A loop methionine, together with a phenylalanine on another loop, marks the site addressed here on the type IV secretion system putative lipoprotein VirB7 from Sphingomonas. The binder is a nanobody. Every structure and binding outcome below is computed rather than measured.

Target sequence: MKRSLLALPIAAMLAGCLSTPPPPPAPYRAIGTEPFWNLLIDEHHITFTQMDGQPVQQPTPRPINGIAGEIYQTPRIHVNIVHSRSCSDGMSDRVYPDTVQVDVDGRRFNGCGGL

Starting nanobody: EVQLLESGGGEVQPGGSLRLSCAASGFTVIILATSWYRQAPGKQREWVSTIVLIGKISYAESVKGRFTISRDNAKNTLYLQMSSLRAEDTAVYYCAAMAEELDEDGPGSKIIGFYWGQGTLVTVKP

Backbone model:
Amino acid sequence: MKRSLLALPIAAMLAGCLSTPPPPPAPYRAIGTEPFWNLLIDEHHITFTQMDGQPVQQPTPRPINGIAGEIYQTPRIHVNIVHSRSCSDGMSDRVYPDTVQVDVDGRRFNGCGGL
Amino acid sequence: EVQLLESGGGEVQPGGSLRLSCAASGFTVIILATSWYRQAPGKQREWVSTIVLIGKISYAESVKGRFTISRDNAKNTLYLQMSSLRAEDTAVYYCAAMAEELDEDGPGSKIIGFYWGQGTLVTVKP
């Protein structure tokens, strides 16, 4: 086996691991209406925003995956995502794939997500 | 962005009536919901009533049966008809909106914002 053949297989294997990082996943979004709120989960932060008051932001933890969905737990924000495949925001004709519960500082908010 | 301009506040006797208006303007948005909020002196701002895009209406328990929310889509105007007014209804009333900004070619799913008017004072004399 020649030196060039040995280098090619090794480099190809290593280059395949590091040459192109995957794009970041799209942010996850949820909303609710009584009261109005929205939630954004990206790689770095979970952000909860209400119509009135300051946003609450926490570092995004590794989710806990279940059969029916995901759970995110932080000191101030707990998110429970259920892949119900049908959720109405009650404002529009949109159909959301997920039913979402958010607990923020001991208060519960219900809504839809996944669009 | 959405701009909200309230009017119709003033003084009224107990048991009286008043109609608030909120003119909405702005470019290229879908308004998902419009609401009235109020803030009495020394108190937290509280929700009063909402009408959503598809027309569903809801009220806070404290105003149910006395206040009526409506909208005129031709005028882009939200109304709050207040009846049987009480001293505890004295507050600054705010128009608020939850709106989604549209992308150039259609609805954007990315930006949902909350917008506030400047408020209009309602005083119910003791």

Numbering is sequential along each chain, not by an antibody scheme. Initially, binder L32, V52, I54 and M98 surround target M91, while binder A33, T50, M98 and F114 meet target F36. The nanobody framework covers target M51 and D52.

The mutant I54L/A97L/K110E is a poorer predicted binder than the starting design. In CDR2, L54 moves its backbone hydrogen bond from target M91 to G90. In CDR3, L97 grazes target F36 instead of M51, and E110 trades a backbone hydrogen bond to target R29 for a salt bridge with R94. Binder E100 loses its own bridge to that arginine, suggesting competition between the glutamates, and packing around target F36 rearranges. The starting sequence remains the working design.

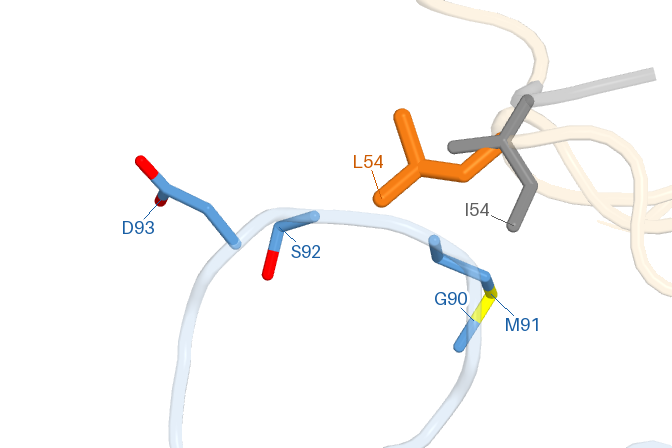
I54L beside target G90, M91, S92 and D93, with the old side chain gray, the new one orange and target residues blue. The close-ups each come from a single predicted structure, whose polar contacts are dashed; the text follows the consensus of the predictions, so the two can differ.

Computed binding goes down sharply with L53V/K110R/F114H. In the working design, CDR3 residue F114 lies against target F36, W37, N38, T49, Q50 and M51, whereas L53 in CDR2 only skims target M91 and S92. Histidine may be too polar to replace that phenyl ring, but the mutant has no reliable pose and the mutations cannot be separated.

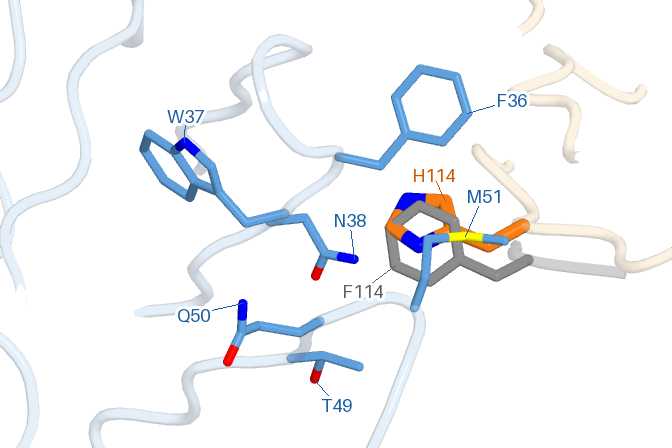
F114H among target F36, W37, N38 and M51.

V52L alone is strongly disfavored by the calculation. The CDR2 valine rests on target M91, and with leucine the nanobody cannot be placed confidently. Both residues are hydrophobic, so the likely problem is leucine's extra length or different branching.

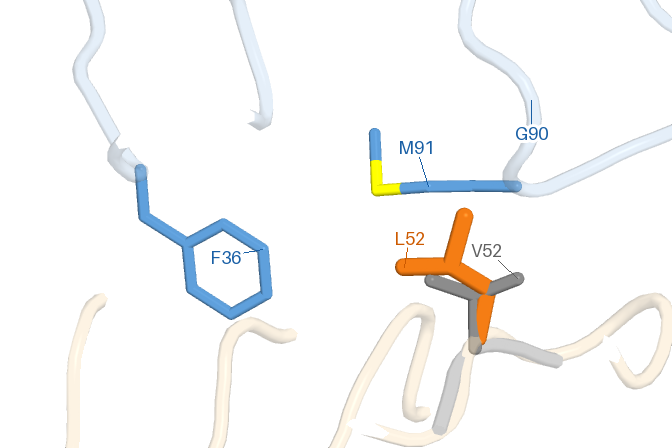
V52L with target F36, G90 and M91.

L32I/V52F/I54M is expected to hurt. All the replaced residues, in CDR1 and CDR2, contact target M91, and no dependable complex emerges. Keeping them hydrophobic is apparently insufficient when their shapes change.

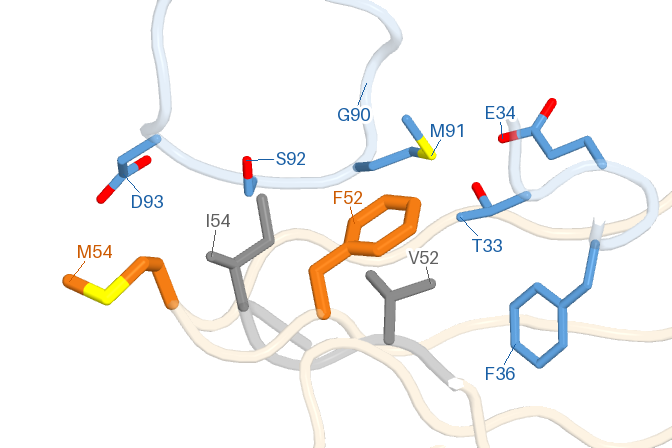
I54M and V52F near target F36, G90, M91 and S92.

The combination S35D/T50L/F114L is predicted to be highly deleterious. Binder T50 and F114 originally pack against target F36, with S35 of CDR1 at its margin. The mutant's placement is uncertain, but a charge beside this aromatic patch, added bulk at position 50 and loss of the ring at 114 are all plausible costs.

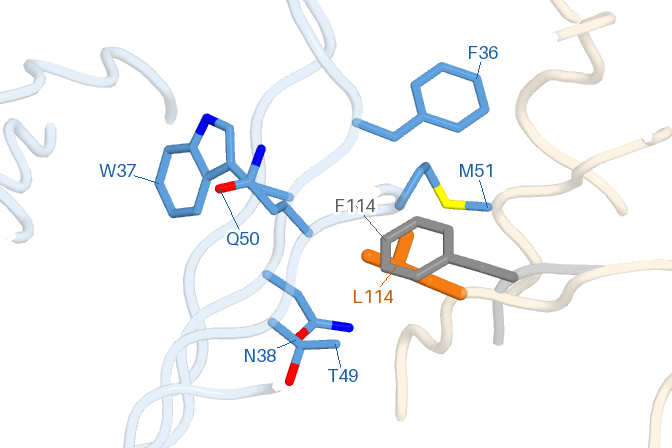
F114L with target F36, W37, Q50 and M51.

L53F/I54D/F114Y is a much poorer predicted binder. Aspartate puts a charge where binder I54 lies on target M91 and S92, tyrosine adds a hydroxyl to the closely surrounded F114 ring, and phenylalanine enlarges a peripheral CDR2 residue. Without a trustworthy pose, the cause remains open.

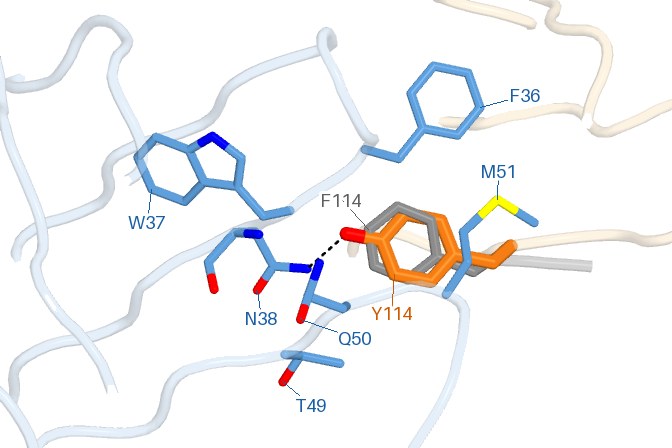
F114Y with target F36, W37, N38 and T49.

With L32V/A97H/M98V, computed binding goes down. Binder V32 retains its contact with target M91, and H97, like alanine, only brushes target M51. The clearest change is in CDR3, where V98 keeps target F36 but exchanges I31 and M91 for M51. A short, branched side chain probably cannot span the surface that methionine covers.

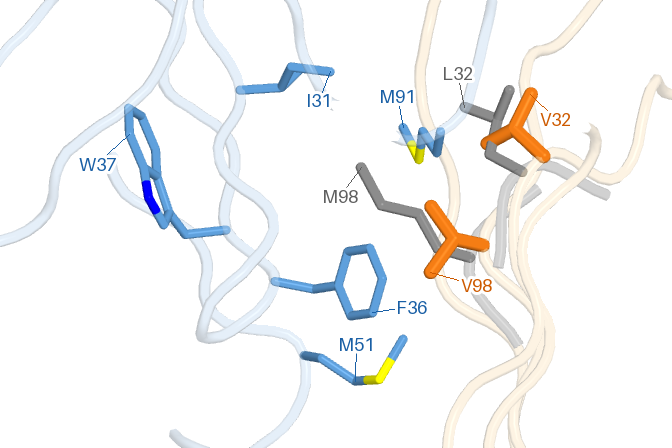
M98V and L32V with target I31, F36, M51 and M91.

The single mutation M98W is disfavored by the calculation. Tryptophan preserves the contacts with target I31, F36 and M91 and adds G32 and T33. However, binder F114 loses target N38, and binder W116 no longer packs against target D52. The large ring seems to gain local contact at the expense of the neighboring interface.

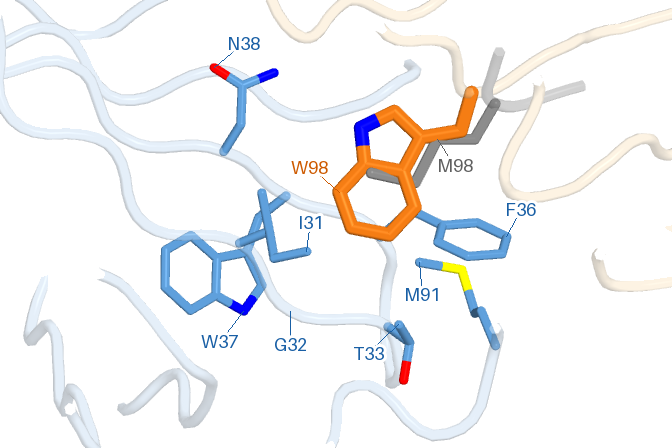
M98W against target I31, G32, T33, F36 and M91.

A33N is predicted to be highly beneficial. Alanine at this CDR1 position meets only target F36, whereas asparagine reaches both F36 and M91. No new hydrogen bond is seen, so the gain probably comes from filling space between these side chains. This mutant becomes the working design.

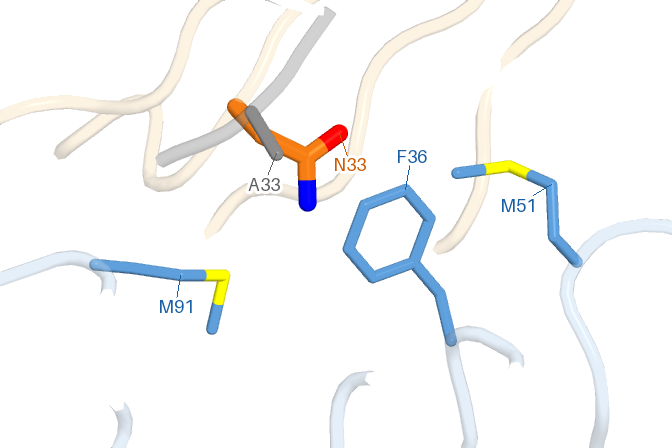
A33N with target F36, M51 and M91.

On that background, K110R/I112Y/F114R is expected to hurt greatly. In the working design's CDR3, K110 contacts target R29, and I112 lies on target I31 and N38, with a backbone hydrogen bond to the latter. The mutant yields no credible pose. Arginine in the largely nonpolar seat of F114 is a likely liability, although the bulkier Y112 could also disturb the loop.

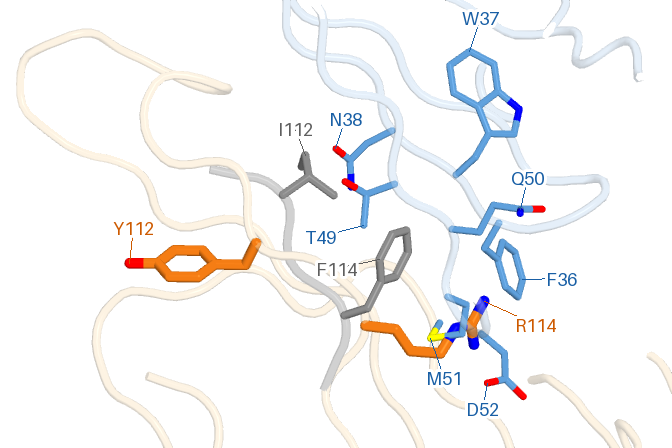
F114R and I112Y, laid onto the earlier design's pose, with target F36, W37, N38 and M51.

Computed binding goes up with S58T/D105R/G106Y. None of the original residues contacts the target consistently. In CDR3, Y106 now lies along target P25, A26 and P27, and R105 lightly touches target P27 and L40, while T58 in CDR2 remains uninvolved. Aromatic rings pack well on prolines, making tyrosine a plausible but unisolated contributor. All three mutations are carried forward.

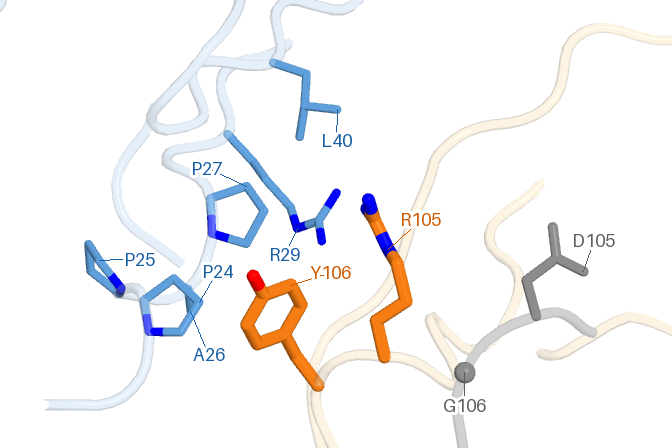
G106Y and D105R near target P25, A26, P27 and L40, with the old binder laid onto the new pose.

V29G/L102P/K110P/I111G is favored by the calculation. Local contacts hardly explain this: binder positions 29 and 102 still lack steady contact, P110 retains the backbone hydrogen bond to target R29, and G111 remains marginal. Nearby, binder R105 gains a salt bridge with target D42, and binder Y106 packs against and hydrogen bonds to that aspartate while leaving target A26. The prolines and glycine in CDR3 may reshape the loop to permit this. All four mutations join the working design.

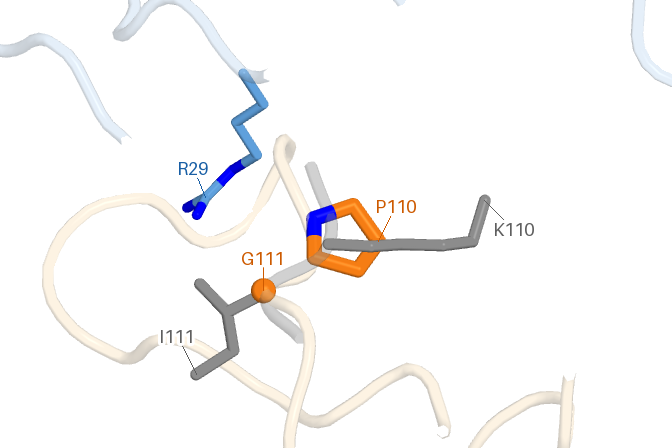
K110P and I111G beside target R29.

L32F/N33V/V52A/F114M is predicted to be deleterious. Binder V33 and A52 keep their predecessors' partners, F32 extends from target M91 to I31 and S92, and binder I30 gains target R94. M114, however, loses target F36 and N38. The missing aromatic packing may outweigh the additions, though the other mutations could share the cost.

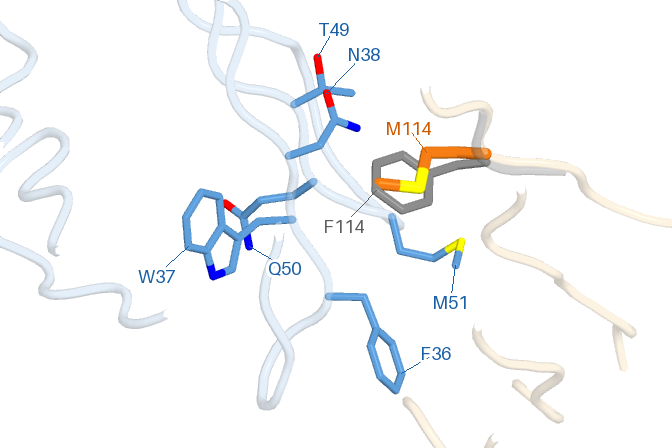
F114M with target F36, W37, N38 and M51.

Computed binding goes down steeply for I30E/L32Y/A97D/Y106V. In CDR1, Y32 adds contact with target I31 and a hydrogen bond to target R94, but E30 forms no salt bridge with that arginine. In CDR3, V106 keeps target P27 and loses D42, while D97 places a carboxylate near target M51. The lost hydrogen bond and a charge in nonpolar surroundings are reasonable explanations.

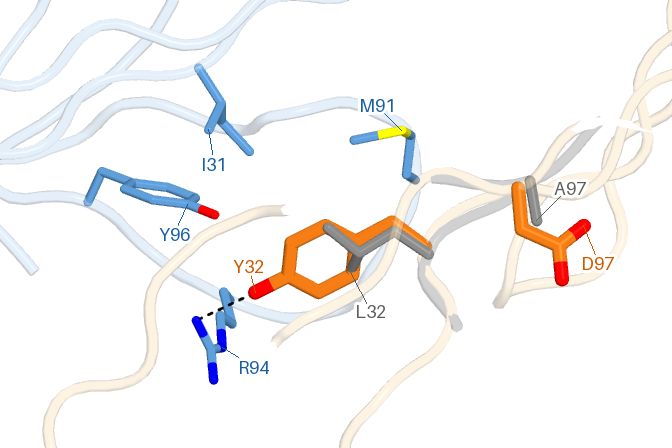
L32Y and A97D with target I31, M91, R94 and Y96.

L53N/P110V/G111T is strongly disfavored by the calculation. Binder N53 keeps the backbone hydrogen bond to target M91 that L53 makes in the working design, but no longer packs on target S92. V110 and T111 preserve their local contacts, yet neighboring binder S109 loses its hydrogen bonds to target R29. This suggests that the proline and glycine support a useful CDR3 conformation.

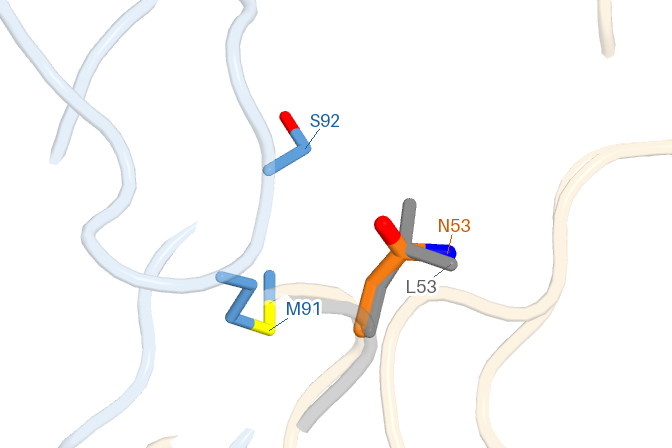
L53N beside target M91 and S92.

The best design overall carries V29G, A33N, S58T, L102P, D105R, G106Y, K110P and I111G. It is a far better predicted binder than the starting nanobody, and its interface is modelled with confidence.

Final sequence: EVQLLESGGGEVQPGGSLRLSCAASGFTGIILNTSWYRQAPGKQREWVSTIVLIGKITYAESVKGRFTISRDNAKNTLYLQMSSLRAEDTAVYYCAAMAEEPDERYPGSPGIGFYWGQGTLVTVKP

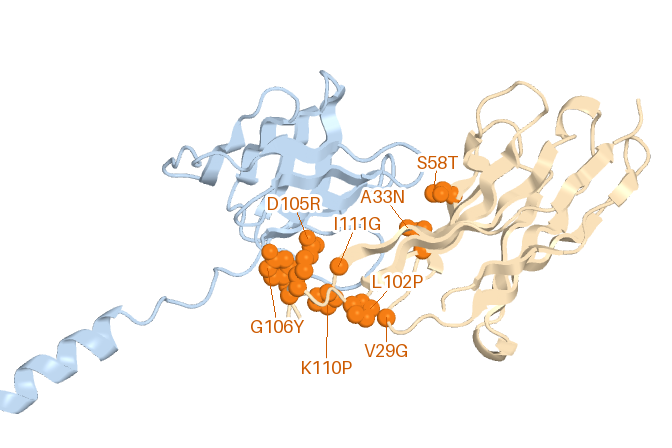
The final complex, with the target pale blue, the binder pale orange and side chains that differ from the start as orange spheres.

The predictions favor a closely fitted surface around target M91 and F36. On the binder, this means aliphatic L32, V52 and I54, a flexible methionine at 98, and asparagine at 33, the only gain traced to a single mutation. Phenylalanine is preferred at 114, although its replacements all come with other mutations. The CDR2 backbone hydrogen bonds to target M91, while framework Y37, R45 and W116 engage target M51 and D52.

At the periphery, the favored CDR3 presents R105 and Y106 to target D42, lays the tyrosine on target P27, and pairs E100 and D103 with target R94 and R29, respectively. It also keeps proline and glycine after binder S109. The calculations argue against enlarging binder positions 52 or 98. Less directly, they also discourage shortening 98, removing the ring at 106, and introducing charge at 35, 54, 97 or 114.